The target was SulA from Nitrincola, a protein that inhibits cell division during the bacterial SOS response, and the binder was a nanobody.

Target sequence: MYSTYTAIECISADARLVRPALEKVAHQEKWITLISPPKDYPDVHLLLDAGVHPNSVRMIHYDQKELCALACQAAENGLSSLVMLWVNTPLKQHEMQALQRASQLGNCMSLVFRKAQTTQHYQYPLWEDRTRPSPASLA

Starting nanobody: EVQLVESGGGQVETGGSLRLSCQASGSVSSVRMMAWFRQRPGKEREFVATIGIRSGSTTYGSSVKGRFTISRDNAKSTVYLQMNSLKPEDTAVYYCYARIDWSESWGQGTQVTVSS

Predicted complex (target, then binder):
Amino acid sequence: MYSTYTAIECISADARLVRPALEKVAHQEKWITLISPPKDYPDVHLLLDAGVHPNSVRMIHYDQKELCALACQAAENGLSSLVMLWVNTPLKQHEMQALQRASQLGNCMSLVFRKAQTTQHYQYPLWEDRTRPSPASLA
Amino acid sequence: EVQLVESGGGQVETGGSLRLSCQASGSVSSVRMMAWFRQRPGKEREFVATIGIRSGSTTYGSSVKGRFTISRDNAKSTVYLQMNSLKPEDTAVYYCYARIDWSESWGQGTQVTVSS
């Protein structure tokens, strides 16, 4: 049996992976808090299809080295039903544990995603593509 | 815009009860959720209870669950916090909070003092 109030590392923020979480929290009238999301995320159609009104979504863009502390604060303070956090490097074990505890204390679900990395070469010589669905991830 | 006014704070003995009120005014139709927070002496502000305005769904902080009850009167745009079995550690400034479409609002706070 899965705890509703937990922190999960996710491979991507693709609609099929995220929509169940959005549906689970759509009725709760709390914030859905996005921390450092990719440009143009979220797709409004993803929100509407999950039953989430866009006015319940808030976004925070912040310095990568303080993101875990910010996510813990957002998860713990009772105002968010869902926190979605984008990081450049994977959270350390103690950081994930802290976020898990914060999520339990605040009755919040937390999802952690890797940002599309240094994609400075995305449109040019390709050598590292990103965590979002890329041609290399299609099988 | 939404303004929040708390009332009902005061001094009460251990084991006593107190009822806080928070009345919302202004664009109240946009209020989606209301909550109570408190700031105990020397501590950071902590969540006490939330209530969804349309659903009536409630959540509580672990330190108050079973003793405090949040409720709403939508006709009066007011939420209440019934505080029972009060303890000295419940002494704090209590703040009302509202989540509105796209934004949030805070009250100025009301003092609750629980004496031994």
């Amino acid at each position: 049996m899965y705890s509703t109030y937990t922190a999960i590392e996710c491979i991507s923020a693709d609609a099929r992976l995220v929509r169940p979480a959005l549906e689970k929290v759509a009725h709760q009238e709390k914030w859905i808090t996005l921390i450092s999301p990719p440009k143009d995320y979220p797709d409004v159609h993803l929100l509407l299809d999950a039953g989430v009104h866009p006015n319940s979504v808030r976004m925070i863009h912040y310095d990568q080295k303080e993101l875990c502390a910010l996510a813990c604060q957002a998860a713990e303070n009772g105002l968010s039903s869902l926190v979605m956090l984008w990081v450049n490097t994977p959270l350390k074990q103690h950081e994930m544990q802290a976020l898990q505890r914060a999520s339990q204390l605040g009755n919040c679900m937390s999802l952690v995603f890797r940002k599309a990395q240094t994609t400075q070469h995305y449109q040019y010589p390709l050598w590292e593509d990103r965590t979002r669905p890329s041609p290399a991830s299609l099988a | 815009e939404v303004q929040l006014v708390e009332s009902g704070g005061g001094q009460v003995e251990t084991g006593g009860s107190l009822r806080l009120s928070c009345q919302a005014s202004g664009s109240v139709s946009s209020v989606r959720m209301m909550a109570w927070f408190r700031q105990r002496p020397g501590k950071e502000r902590e969540f006490v209870a939330t209530i969804g305005i349309r659903s009536g769904s409630t959540t509580y902080g672990s330190s108050v669950k079973g003793r405090f009850t949040i409720s709403r009167d939508n006709a009066k745009s007011t939420v209440y916090l019934q505080m029972n079995s009060l303890k000295p550690e419940d002494t704090a400034v209590y703040y009302c909070y509202a989540r509105i479409d796209w934004s949030e609002s805070w009250g100025q706070g009301t003092q609750v003092t629980v004496s031994s």

The site centred on SulA's E29, K30 and W31, together with its P54–S56 and N77–L79 stretches. The nanobody's CDR2 loop met E29 and K30, CDR3 reached across to P54–S56, and the framework residues F37 and F47 rested on N77–L79. Numbering runs sequentially along each chain and follows no antibody scheme.

Every structure, and every gain, loss or tie, was estimated by computation rather than measured. Each mutant was made from, and compared with, the working design, meaning the best one so far.

## Mutant 1: G52E and I100Y

Combining G52E in CDR2 with I100Y in CDR3 gave a far poorer predicted binder. G52 had only grazed SulA's E29, as I100 had its W31, and the mutant could not be placed reliably. A glutamate beside E29 might have caused crowding or repulsion, but the substitutions' effects could not be separated here.

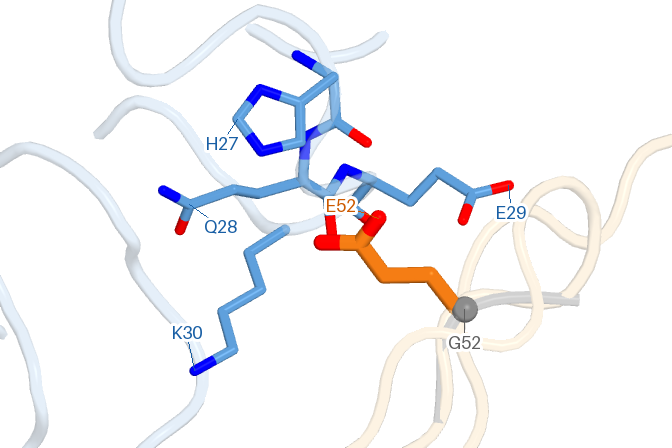
G52E laid onto the earlier pose, with the old residue gray, the new one orange and target H27, Q28, E29 and K30 blue. Dashes in these pictures mark polar contacts in a single prediction; the text goes by what most predictions agree on, which may be fewer bonds.

## Mutant 2: G52K

G52K alone ranked far worse. No dependable binding arrangement emerged, although lysine's charge complemented the neighbouring target E29. Glycine has no side chain and permits unusual backbone angles, so space or loop shape probably mattered more than charge.

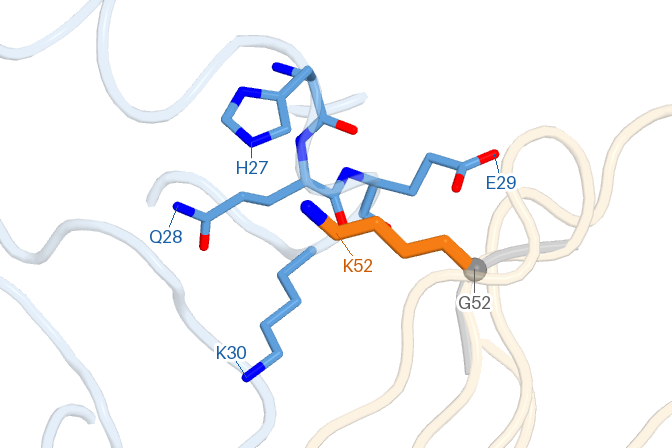
G52K overlaid on the earlier pose, beside target H27, Q28, E29 and K30.

## Mutant 3: R54H and R99P

With R54H in CDR2 and R99P in CDR3, the nanobody was far inferior by the score. R54's backbone had hydrogen-bonded to target E29, while R99 had bonded to E29's backbone and lain against target K30, W31 and S56. The mutant's position was uncertain. Proline's lack of reach and of hydrogen-bond donors was a plausible cause, though R54H may have contributed.

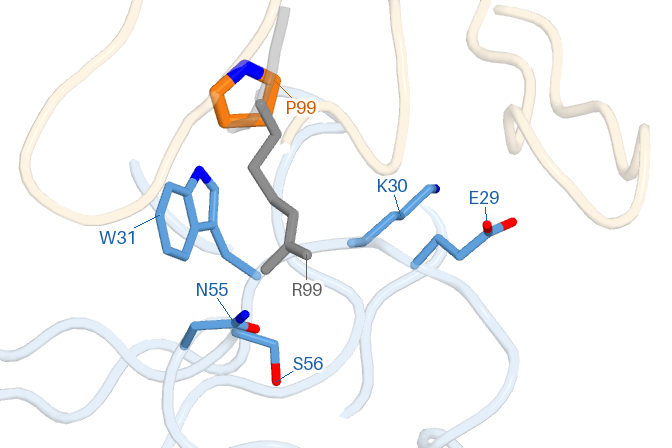
R99P superimposed on the earlier pose, with target E29, K30, W31, N55 and S56.

## Mutant 4: Y97E and D101P

The CDR3 pair Y97E and D101P ranked far worse. Y97 had hydrogen-bonded to SulA's W31 and leaned on its L79, and D101 had hydrogen-bonded to its N55. No trustworthy complex was predicted. Glutamate may have been a poor neighbour for those hydrophobic side chains, or proline may have distorted the loop.

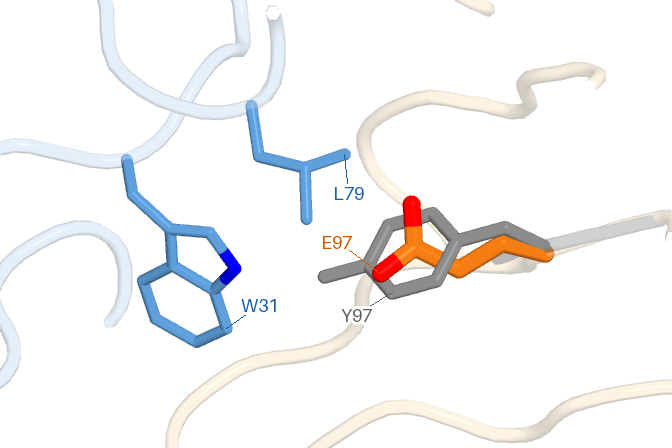
Y97E set onto the earlier pose, near target W31 and L79.

## Mutant 5: S55Q and D101G

S55Q in CDR2 with D101G in CDR3 made a poorer predicted binder. Glutamine kept the backbone hydrogen bond to target E29 and packed against H27 and E29, but lost serine's side-chain bond. Glycine only brushed target W31 and N55, giving up aspartate's bond to N55, and the backbone bond between binder W102 and N55 also disappeared. These losses apparently outweighed the added packing.

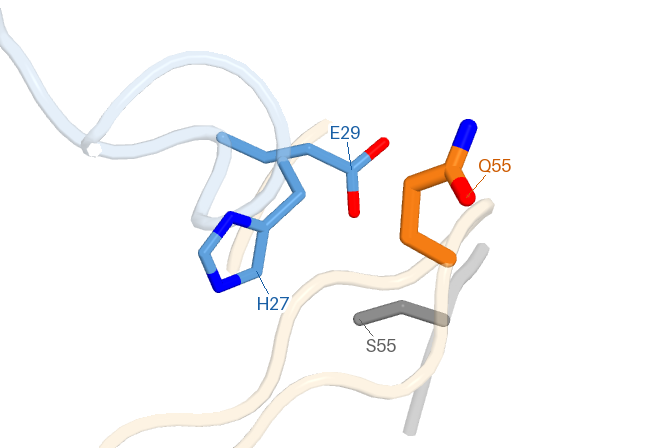
S55Q shown with target H27 and E29.

## Mutant 6: G52E and D101G

Pairing G52E with D101G proved far inferior by the score. The original residues had sat by target E29 and N55 respectively, but the mutant had no convincing placement. Both substitutions had appeared in unsuccessful pairs, so neither could be singled out, although the result fitted a shortage of room at position 52.

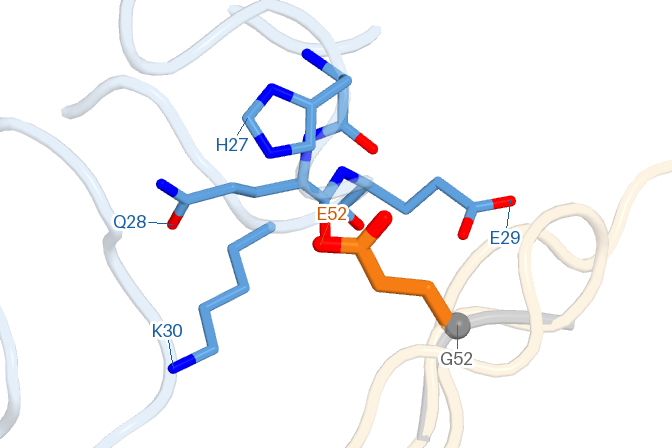
G52E mapped onto the earlier pose, alongside target H27, Q28, E29 and K30.

## Mutant 7: R32Y and R54E

A far poorer predicted binder came from R32Y in CDR1 plus R54E in CDR2. R32 had made marginal contact with target E29, and R54 had bonded to it through the backbone. The new contacts could not be established. Removing two positive charges and adding a negative one near that glutamate was probably unfavorable.

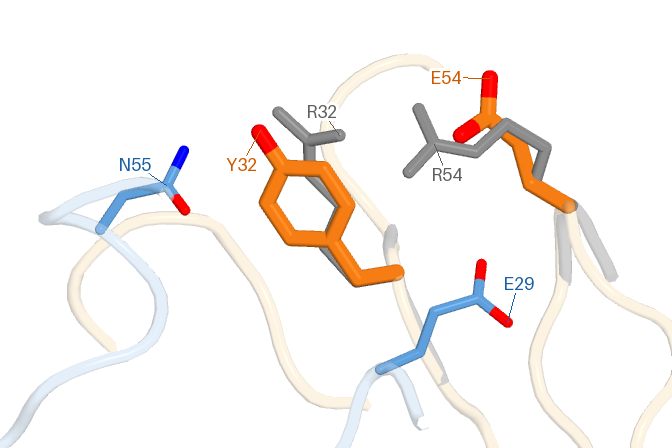
R32Y and R54E overlaid on the earlier pose, with target E29 and N55.

## Mutant 8: R99Y

On its own, R99Y in CDR3 ranked worse. Tyrosine lay against target E29, K30 and W31, but lacked arginine's bond to the E29 backbone and its contact with S56.

The nanobody also shifted. Its R32 gained a salt bridge to target E29, F37 left target N77 and reached A139, F47 lost target G78, and T50 traded packing on target K30 for a bond to the N77 backbone. Arginine thus seemed to help hold the original orientation.

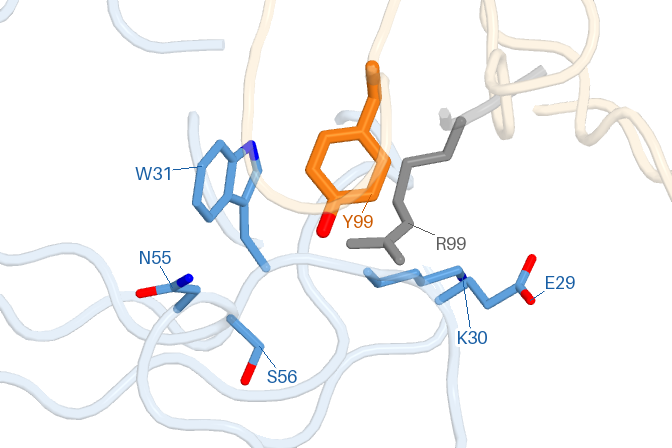
R99Y among target E29, K30, W31, N55 and S56.

## Mutant 9: T50L and R99Y

T50L in CDR2 together with R99Y was far inferior by the score. T50 had rested against target K30, which R99 also touched, and the mutant could not be positioned with confidence. Since R99Y alone had cost less, the bulkier, nonpolar leucine probably added to the damage. The starting nanobody remained the working design.

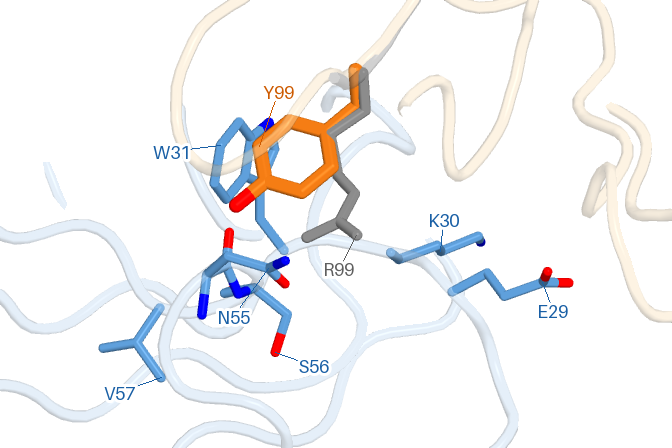
R99Y laid onto the earlier pose, with target E29, K30, W31, N55, S56 and V57.

## Mutant 10: V31I and S55T

V31I in CDR1 and S55T in CDR2 produced a better predicted binder, and both were carried forward. Binder position 31 had no consistent target contact before or after. Threonine preserved serine's backbone and side-chain bonds to target E29, added one to the backbone of H27, and packed against both residues. Elsewhere, binder S57 reached H27 and F47 reached target G106, while M33 lost target L79.

Threonine keeps the short-reach hydroxyl that glutamine lacked and adds a methyl group for packing. That made S55T the likelier contributor, though it was never tested alone.

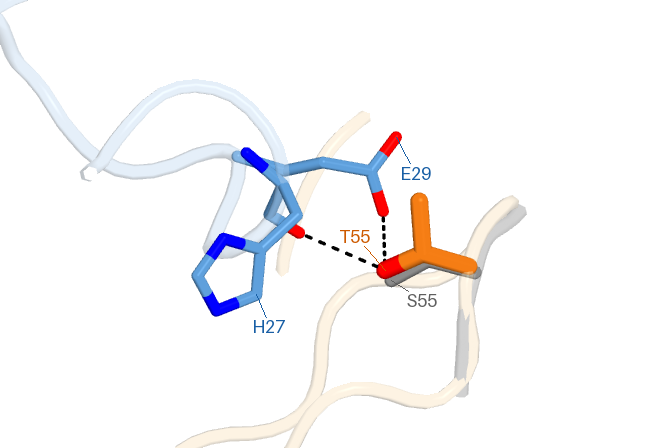
S55T beside target H27 and E29, with the old binder laid onto the new pose.

## Mutant 11: G52A

G52A ranked about level with the new working design and was not kept. Alanine made fuller contact with target Q28 and E29, and binder R32 gained a salt bridge to E29 and packing against target H53. However, the backbones of binder I53, R54 and T55 lost their bonds to E29. A methyl group seemed tolerable, with gains and losses roughly cancelling.

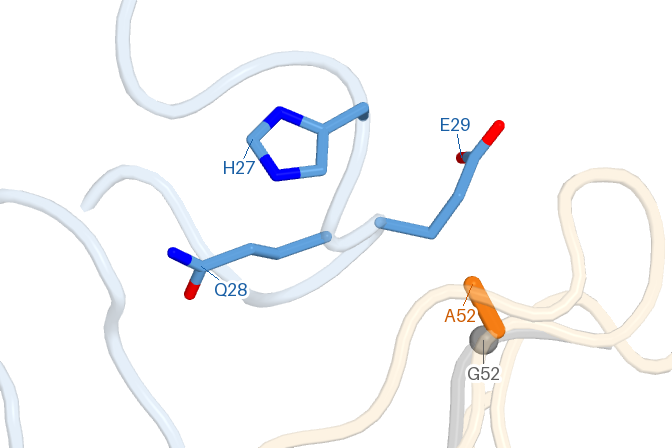
G52A next to target H27, Q28 and E29.

## Mutant 12: S57F

The CDR2 substitution S57F was superior by the score and joined the working design. Serine had touched target H27, whereas phenylalanine covered both H27 and Q28. A broad, flat ring can lie against histidine and glutamine despite their polarity, and that extra packing plausibly explained the gain.

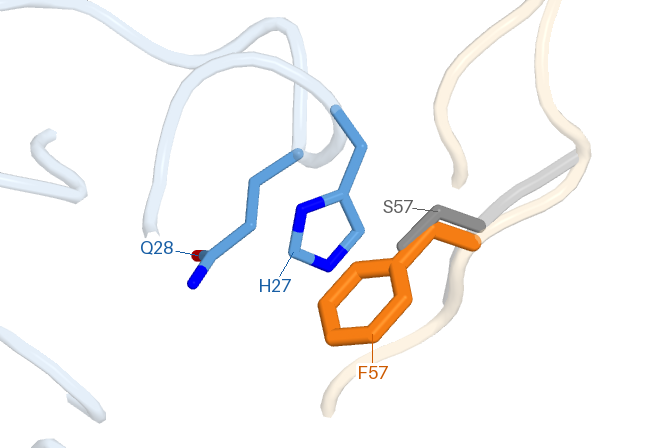
S57F with target H27 and Q28.

## Mutant 13: F57Q

F57Q gave a far poorer predicted binder. Glutamine scarcely reached target H27 and Q28, and packing was also lost between binder M33 and target E29, F47 and target G106, and T59 and target K30. Binder W102 regained its backbone bond to target N55, evidently without compensating. The ring may have helped seat the wider interface.

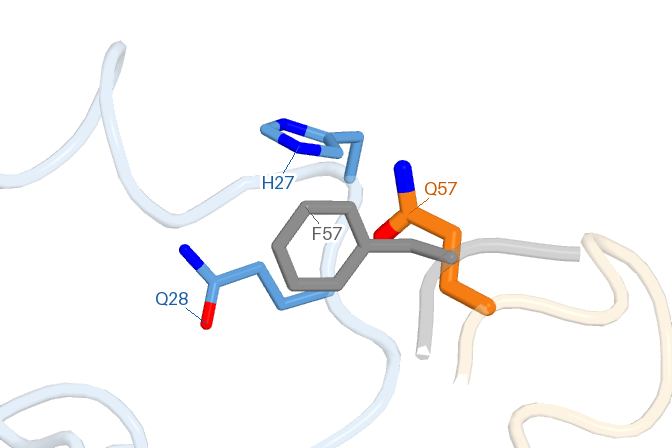
F57Q near target H27 and Q28.

## Mutant 14: F57R

The F57R mutant ranked far worse. It removed the ring from target H27 and Q28 and yielded no reliable complex, so there were no new contacts to explain so large a drop. Like glutamine, arginine is long, flexible and polar, which probably suited this patch poorly.

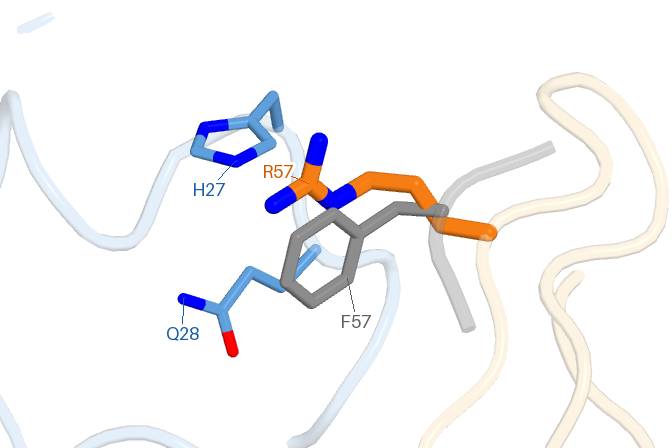
F57R alongside target H27 and Q28.

## Mutant 15: F57Y

F57Y was roughly equivalent by the score, so F57 stayed. Tyrosine lay against target H27 and Q28 as phenylalanine had, suggesting that the ring mattered and the hydroxyl added little.

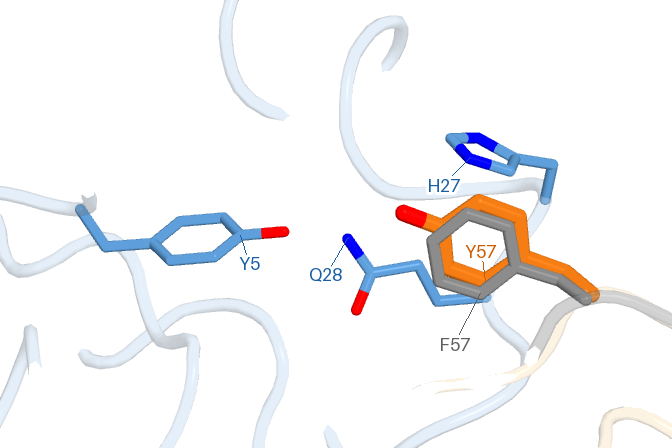
F57Y shown with target Y5, H27 and Q28.

## The final design and its interface

The best design was mutant 12, carrying V31I, S55T and S57F. It ranked far better than the starting nanobody, although its interface was predicted with only moderate confidence.

Final sequence: EVQLVESGGGQVETGGSLRLSCQASGSVSSIRMMAWFRQRPGKEREFVATIGIRTGFTTYGSSVKGRFTISRDNAKSTVYLQMNSLKPEDTAVYYCYARIDWSESWGQGTQVTVSS

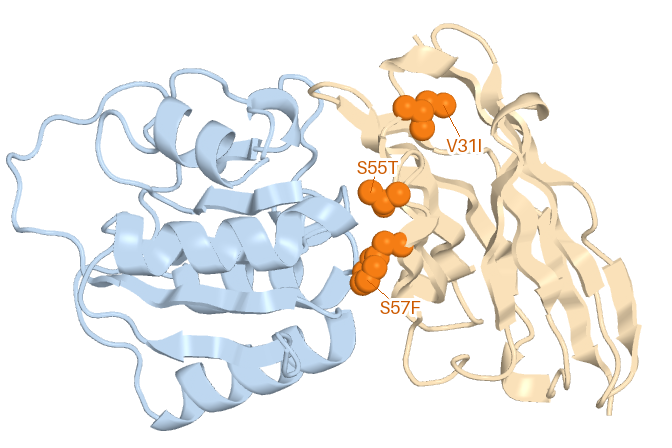
The whole final complex, with SulA pale blue, the nanobody pale orange and the side chains changed from the start as orange spheres.

The predictions favored a binder that surrounded SulA's E29 with hydrogen bonds and extended its packing onto H27 and Q28. In CDR2, that meant glycine or alanine at 52, a small hydroxyl side chain at 55 (threonine, tested alongside V31I), and phenylalanine or tyrosine at 57. In the final model, the backbone of binder residues 53–55 held E29, R54 formed a salt bridge with it, and T50 and T59 met target K30.

In CDR3, the favored design retained Y97 against target W31 and L79, the long hydrogen-bond donor R99 spanning target E29 and S56, and D101 and W102 at target N55. The binder's hydrophobic M33, F37 and F47 supplied further packing but were never varied.

The predictions disfavored long charged side chains at 52, long polar ones at 57, and tyrosine in place of R99. On the weaker evidence of paired substitutions, they also argued against acidic residues near target E29, leucine at 50, glutamine at 55, glutamate at 97, and proline or glycine in place of CDR3's hydrogen-bonding side chains.